Client: This site mixes small and greasy side chains along a helix with charged ones at either end. How does a binder cover the first kind without stranding the second away from water? The target is a response regulator receiver domain protein from Erysipelothrix, and the binder is a 68-residue minibinder.

Target: MKLLLVEDDRAISRSLKYILEKEGYLVDAVFSVQEAERFLGLNHYNIHILDVRLPDGTGFDICTFIRQQSEAPILFLSVENEEDSIVEGLTRGGDDYIIKPFKSKELLVRLQKLLKKHEKHVFIDGDMSIDMQSGIVKFGHEMVNLSTIEYRLLLFFISHINEIVKREDLYELIWDSMEYVNDNALSASIKRLREKFNGELDIVTVRGQGYRYKHENTQR

Starting design: MGTFVVLDPELNMYVVRVTRDEFLEMAREFVEEIRKNGNYEGYRFFFSDDDEEVSADIDELEEYLERQ

Co-folded model of the target and the binder:
Amino acid sequence: MKLLLVEDDRAISRSLKYILEKEGYLVDAVFSVQEAERFLGLNHYNIHILDVRLPDGTGFDICTFIRQQSEAPILFLSVENEEDSIVEGLTRGGDDYIIKPFKSKELLVRLQKLLKKHEKHVFIDGDMSIDMQSGIVKFGHEMVNLSTIEYRLLLFFISHINEIVKREDLYELIWDSMEYVNDNALSASIKRLREKFNGELDIVTVRGQGYRYKHENTQR
Amino acid sequence: MGTFVVLDPELNMYVVRVTRDEFLEMAREFVEEIRKNGNYEGYRFFFSDDDEEVSADIDELEEYLERQ
Repeated sequence: MKLLLVEDDRAISRSLKYILEKEGYLVDAVFSVQEAERFLGLNHYNIHILDVRLPDGTGFDICTFIRQQSEAPILFLSVENEEDSIVEGLTRGGDDYIIKPFKSKELLVRLQKLLKKHEKHVFIDGDMSIDMQSGIVKFGHEMVNLSTIEYRLLLFFISHINEIVKREDLYELIWDSMEYVNDNALSASIKRLREKFNGELDIVTVRGQGYRYKHENTQR
Repeated sequence: MGTFVVLDPELNMYVVRVTRDEFLEMAREFVEEIRKNGNYEGYRFFFSDDDEEVSADIDELEEYLERQ
């Protein structure tokens, strides 16, 4: 797990890095907004720890920058009596906060919970991502609006990845109001789904059986 | 004014705001107490102010203190 730590106090930063590395994280420690943005331009991180107050801005500026390119968890380090800052951080897309001073065990538990929650709810295939908890679908950095039918199809294929899904099961899923639809309606819906991702979803027809979403399984 | 951090062997973190002179005094007391008790494995010490940074185990901290 690769972690970005943004904290300008060097003793705090080095002590946190020591703790995190003992827990098996690969830690990049930076000390300013400018440095954080440079590292984010060159690296991908599984989780971020952001001090709210920095010499050249705020951790919220970094959070906004991260959210343009990643849904990976963000944990803020805040100071006591800054309730408005906590609300702002969570509104800008932060996932949790911890108030200084804090215990190392509390920090580690919060990080583990955020990583587990994120892993369970996000599916990624190339430039496509879906957060199955929020329902947000993206292609690259752009939000993609799916119809109800298209979204249900995508989720069903993801839950049966690399498996043949029978046409009958797809009809039942999509049109559970007991209306009969023909193969043209199903194939048109799948075509529209593919087009919204520039044909990059590897959903193939399996002749005489149904459809299969092919994906290299990188673990769920 | 600076920040002094002590990590004990269980990774409990103790943070205090101190001058450099206060850091040196506290660090010497820590080294003496830990050496006297014979249980010094796993401690880490960090200090920073505008002028310097220290990151050390107990042996490295003791050596640093001798140079001061």

Consultant: The starting design lays its strands across target A11, I12, S15, Y18 and I19, with polar side chains facing target D9, R10 and R14. All structures and binding effects here are computational predictions, not measurements. Each mutant alters the binder and is compared with the template, meaning the best design so far.

Client: Binder S48 hydrogen-bonds to target D9 and the backbone of A11, and rests against R10 and A11. Following S48→D, how does the binder compare with the template?

Consultant: It is predicted to bind worse. The aspartate gains a salt bridge to target R14 but loses both hydrogen bonds. A negative charge probably sits poorly beside target D9, where a small hydroxyl fits.

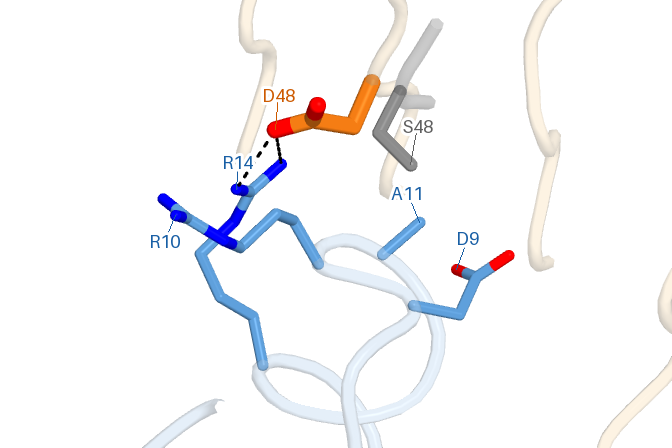
S48→D beside target D9, R10, A11 and R14, with the old side chain gray, the new one orange and target residues blue. Dashes in these pictures mark polar contacts in a single prediction; the description keeps to bonds found in a majority of the models.

Client: Binder R17 forms a salt bridge with target D9, and binder F46 covers target A11, R14, S15 and Y18. Does R17→M/F46→L strengthen the hold?

Consultant: No, predicted binding gets far weaker, and no reliable bound arrangement emerges. Losing the broad ring, the charge pair or both could be responsible.

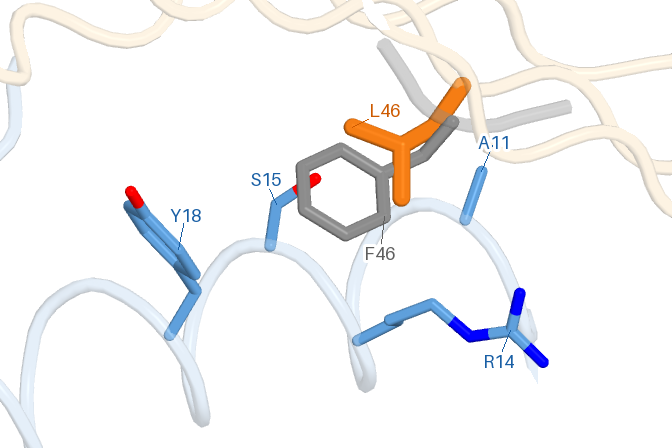
F46→L beside target A11, R14, S15 and Y18.

Client: Binder L7 lies against target S15, Y18 and I19. What does L7→H do to affinity?

Consultant: It sharply reduces predicted affinity, and the binder cannot be placed with confidence. A flat, polar ring probably suits this largely greasy patch poorly.

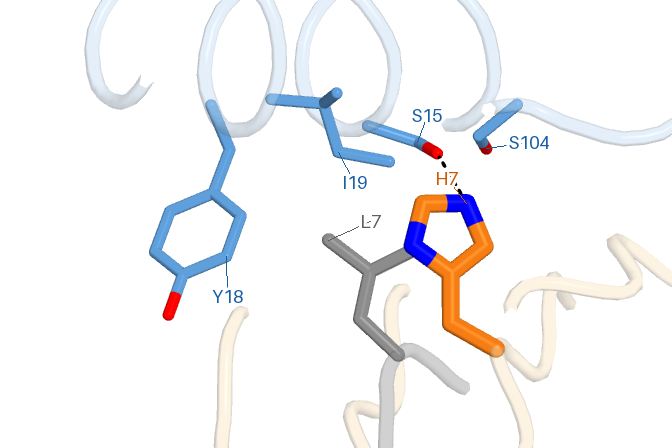
L7→H with target S15, Y18, I19 and S104.

Client: Binder E53 makes salt bridges with target R10 and R14. In short, what is the expected effect of E53→Y?

Consultant: Essentially none is expected, so the template stays. Tyrosine leans on both arginines, and that contact may make up for the lost charge pairing.

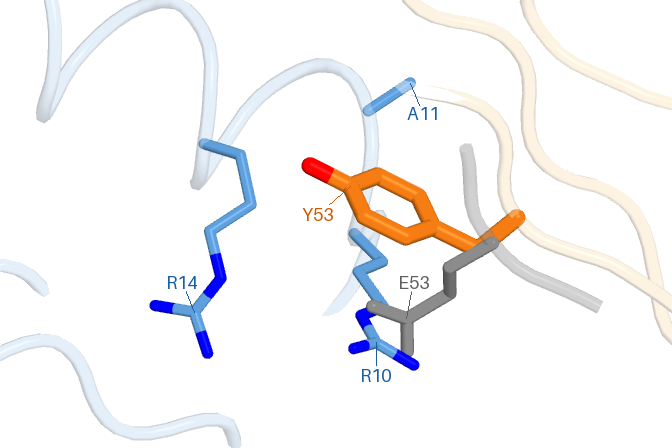
E53→Y near target R10, A11 and R14.

Client: Binder F47 only grazes target A11. Were the binder to carry F47→W, how would it fare?

Consultant: Its predicted binding is on par with the template, which keeps F47. Tryptophan also just brushes target A11, so the larger ring seems to add nothing to the interface.

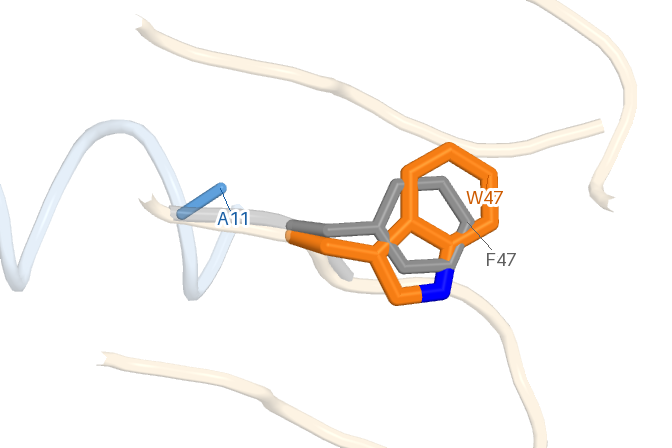
F47→W near target A11.

Client: Binder N12 hardly reaches target S104, while binder E53 pairs with target R10 and R14. What does N12→Y/E53→D do to affinity?

Consultant: It lowers the computed affinity. Tyrosine meets target K103, and aspartate keeps only the bridge to target R14. The shorter acid probably cannot span both arginines, though the tyrosine may share the blame.

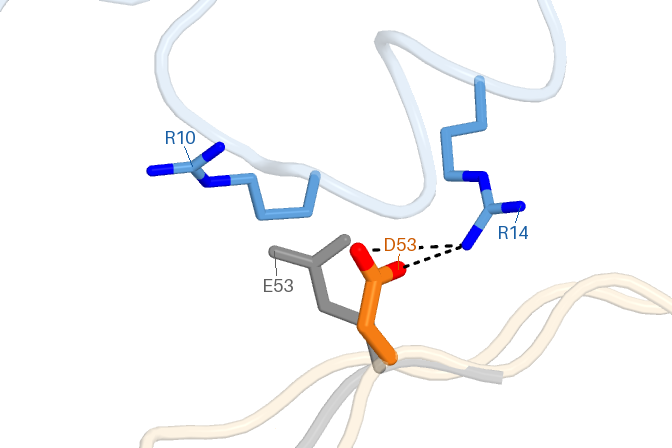
E53→D with target R10 and R14.

Client: Binder I34, in the helix, has no lasting target contact, and binder R44 rests on target Y18. Following I34→L/R44→M, how does binding compare?

Consultant: It is predicted to be better, and this mutant becomes the template. Binder L34 still makes no lasting contact, and M44 still meets target Y18. An uncharged, greasy side chain may suit that ring better, but the leucine could also help through the binder's own fold.

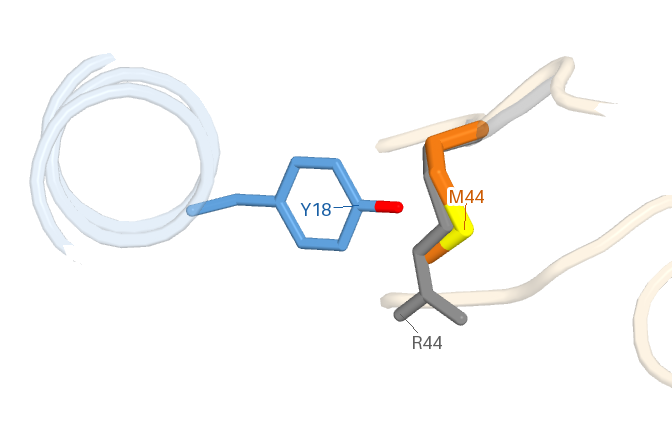
R44→M beside target Y18.

Client: Binder T3 hydrogen-bonds to target D9 and touches A11 and I12. Binder S48 sits against target R10 and A11, bonding to the latter's backbone. Does T3→V/S48→T strengthen the hold?

Consultant: No, modelled binding gets far weaker, with no dependable pose. Valine removes a hydroxyl, and threonine adds a methyl where space may be tight. Either could account for the loss.

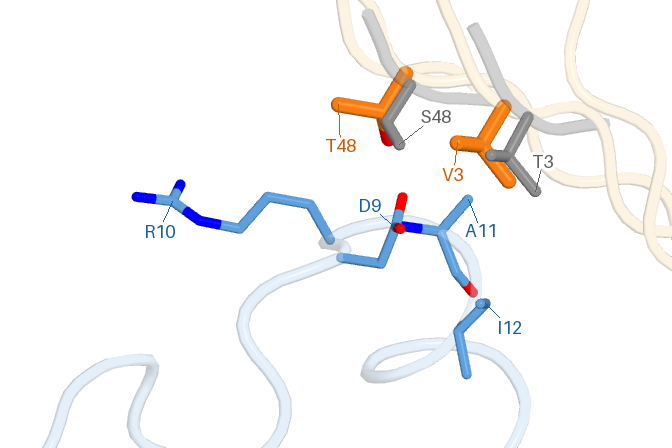
T3→V/S48→T with target D9, R10, A11 and I12.

Client: Binder L7 contacts target S15, Y18 and I19, while binder S55 skims target R14. What does L7→Q/S55→Y do to affinity?

Consultant: It greatly reduces predicted affinity. Glutamine hydrogen-bonds to target S15 and still touches Y18 and I19, while tyrosine lies against target R14 and Y18. Binder L11 loses target Y18. The added contacts may not repay the cost of burying a polar amide, although the two mutations are not separated.

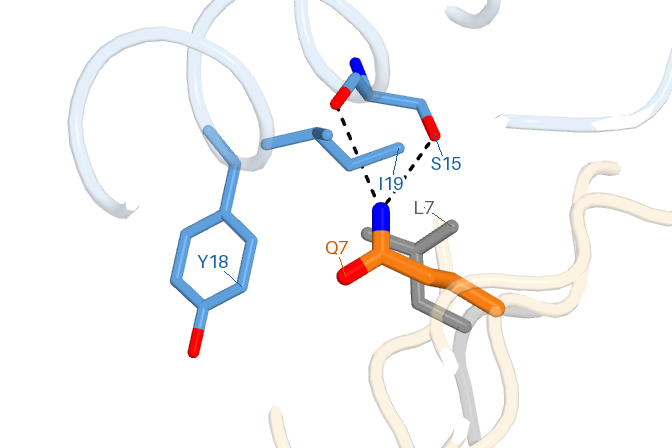
L7→Q beside target S15, Y18 and I19.

Client: Binder T3 bonds to target D9. Binder L11 touches target Y18 and I19, and its backbone bonds to target S104. What is the expected effect of T3→L/L11→H?

Consultant: It is expected to diminish binding severely, and the complex becomes uncertain. The mutant puts grease at a polar contact and polarity at a greasy one, and either mismatch could be costly.

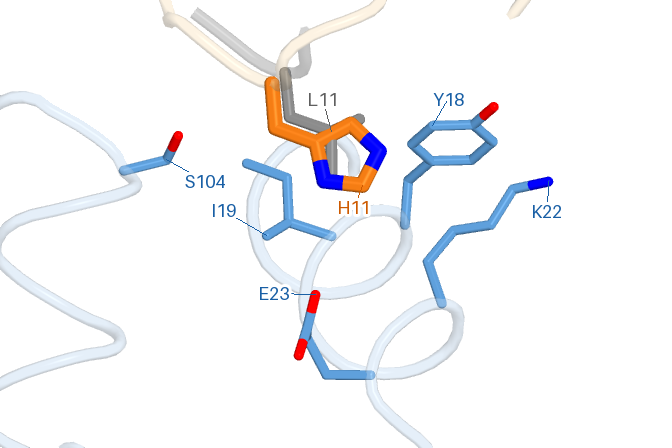
L11→H with target Y18, I19, K22, E23 and S104.

Client: Binder L11 has those same contacts, and binder E53 bridges target R10 and R14. How would L11→F/E53→Q fare?

Consultant: Worse than the template, by prediction. Phenylalanine keeps target I19 and the backbone bond but trades target Y18 for K22. Glutamine touches both arginines, and both it and binder S55 hydrogen-bond to target R14. The lost salt bridges or the shifted packing may matter, though E53→Y suggests those bridges are replaceable.

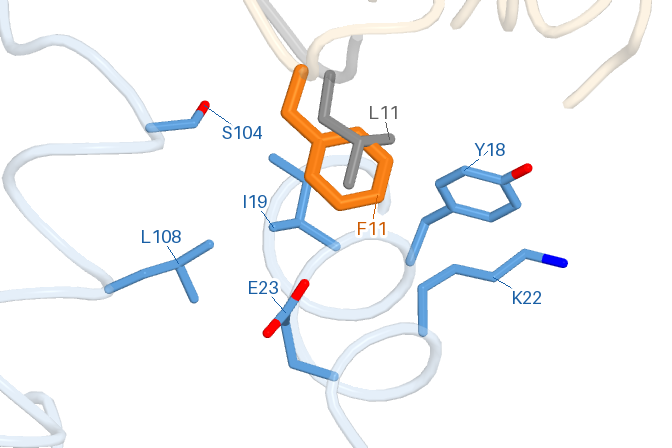
L11→F among target Y18, I19, K22, E23, S104 and L108.

Client: Binder F46 spans target A11, R14, S15 and Y18, and binder S48 bonds to the backbone of target A11. What does F46→L/S48→I do to affinity?

Consultant: It lowers computed affinity steeply, leaving no trustworthy pose. Isoleucine brings bulk without a hydroxyl, and leucine offers less surface than the ring, so both may contribute.

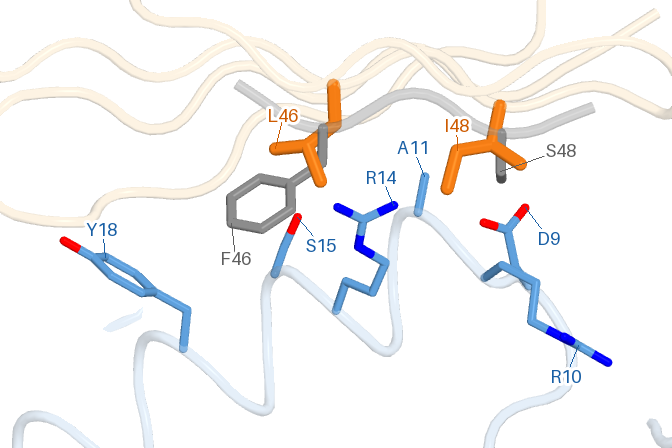
F46→L/S48→I with target D9, R10, A11, R14, S15 and Y18.

Client: Binder L7 sits against target S15, Y18 and I19. Following L7→I, how does the binder compare?

Consultant: It is predicted to bind better, so I7 joins the template. Isoleucine touches the same residues, but its neighbours shift: binder L11 trades target Y18 for K22, binder M13 gains target I19, and binder V5 loses target I12. Branching close to the backbone favors strands, so isoleucine may steady this one while keeping the contact greasy.

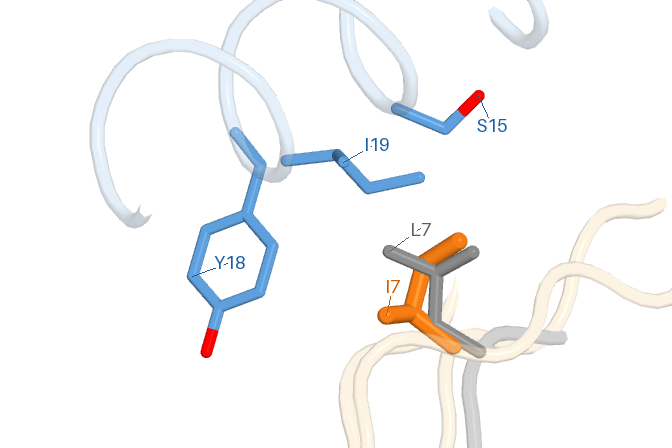
L7→I beside target S15, Y18 and I19.

Client: In this template, neither binder R17 nor binder F30, in the helix, keeps a consistent target contact. Does R17→E/F30→K strengthen the hold?

Consultant: Yes, it strengthens predicted binding, and both mutations are carried forward. Neither new residue contacts the target consistently, so the contacts do not explain the gain.

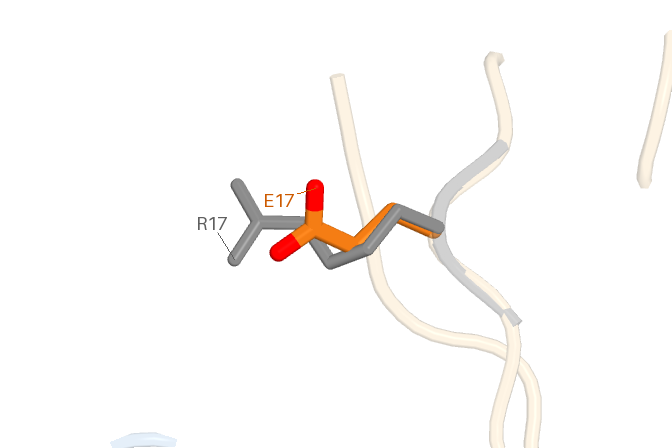
R17→E, with no target residue close enough to be drawn.

Client: Binder F46 still covers target A11, R14, S15 and Y18. What does F46→L alone do to affinity?

Consultant: It reduces modelled affinity. Leucine keeps target A11, R14 and S15 but misses Y18. Elsewhere, target S15 passes from binder V5 to M13, and binder L11 loses target E23. The ring's reach along the helix probably matters.

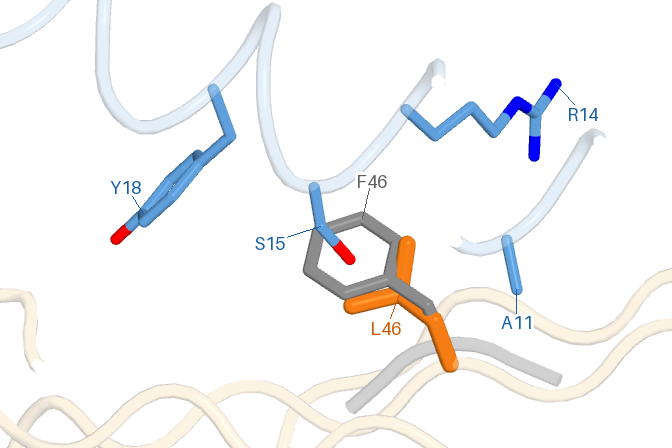
F46→L with target A11, R14, S15 and Y18.

Client: Binder I7 meets target S15, Y18 and I19, while binder F47 scarcely reaches target A11. What is the expected effect of I7→M/F47→D?

Consultant: It is expected to diminish binding greatly, and no convincing complex forms. Methionine gives up the branched shape, while aspartate removes a ring that may support the binder's fold. Which matters more is unresolved.

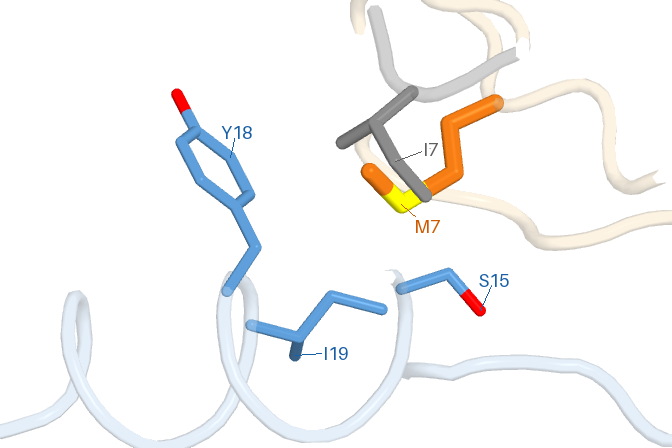
I7→M beside target S15, Y18 and I19.

Client: Binder T3 bonds to target D9 and touches A11 and I12. Binder G42, in a loop, just brushes target Y18. How would T3→V/G42→V fare?

Consultant: It is predicted to fare far worse. Binder V3 loses the hydrogen bond and target I12, while V42 gains nothing. Binder S48 also loses its bond to target D9, binder E10 its backbone bond to target K105, and binder L11 its contact with target I19. Valine nearly matches threonine in shape, which points to the missing hydroxyl, but replacing a loop glycine could also strain the fold.

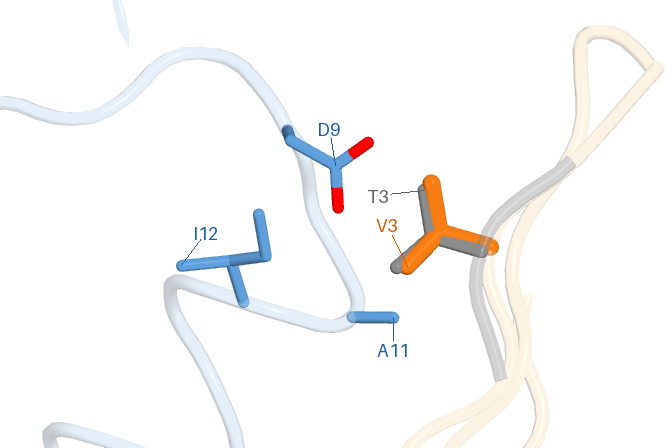
T3→V with target D9, A11 and I12.

Client: Binder T3 lies against target D9, A11 and I12, and binder V5 against target A11 and S15. What does T3→R/V5→H do to affinity?

Consultant: It lowers predicted affinity drastically, with no reliable placement of the binder. Arginine could in principle pair with target D9, but these larger side chains probably crowd the close approach of strand and helix.

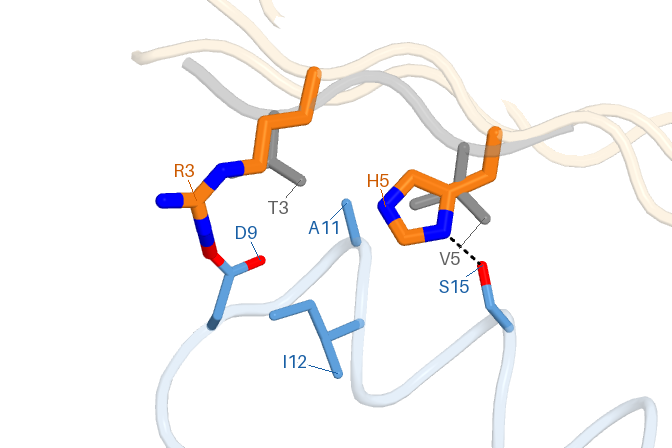
T3→R/V5→H with target D9, A11, I12 and S15.

Client: Which design comes out best overall?

Consultant: The one carrying L7→I/R17→E/F30→K/I34→L/R44→M. It is predicted to bind far better than the start, with a confidently modelled interface.

Final design: MGTFVVIDPELNMYVVEVTRDEFLEMAREKVEELRKNGNYEGYMFFFSDDDEEVSADIDELEEYLERQ

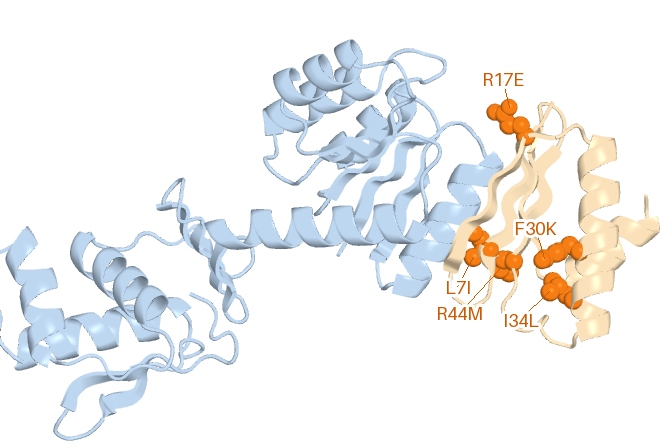
The whole final complex, with the target pale blue, the binder pale orange and side chains that differ from the start as orange spheres.

Client: So what does this target want from a binder?

Consultant: The predictions favor a greasy strand face with a polar edge. In the middle, they favor isoleucine at binder position 7, against target S15, Y18 and I19, and phenylalanine at 46, reaching from target A11 to Y18. Around these, binder V5 covers target A11 and S15, binder L11 and M13 share target I19, and binder M44 meets target Y18, though their individual contributions are not isolated. The backbones of binder E10 and L11 bond to target K105 and S104, respectively.

At the polar edge, the predictions favor small hydroxyl side chains at binder positions 3 and 48, both bonding to target D9, although the evidence for position 3 comes only from paired mutations. Binder position 53 accepts glutamate or tyrosine across target R10 and R14. The predictions argue against polar side chains at binder position 7, leucine at 46 and an acid at 48, and, less directly, against added bulk or lost hydroxyls beside target D9 and A11.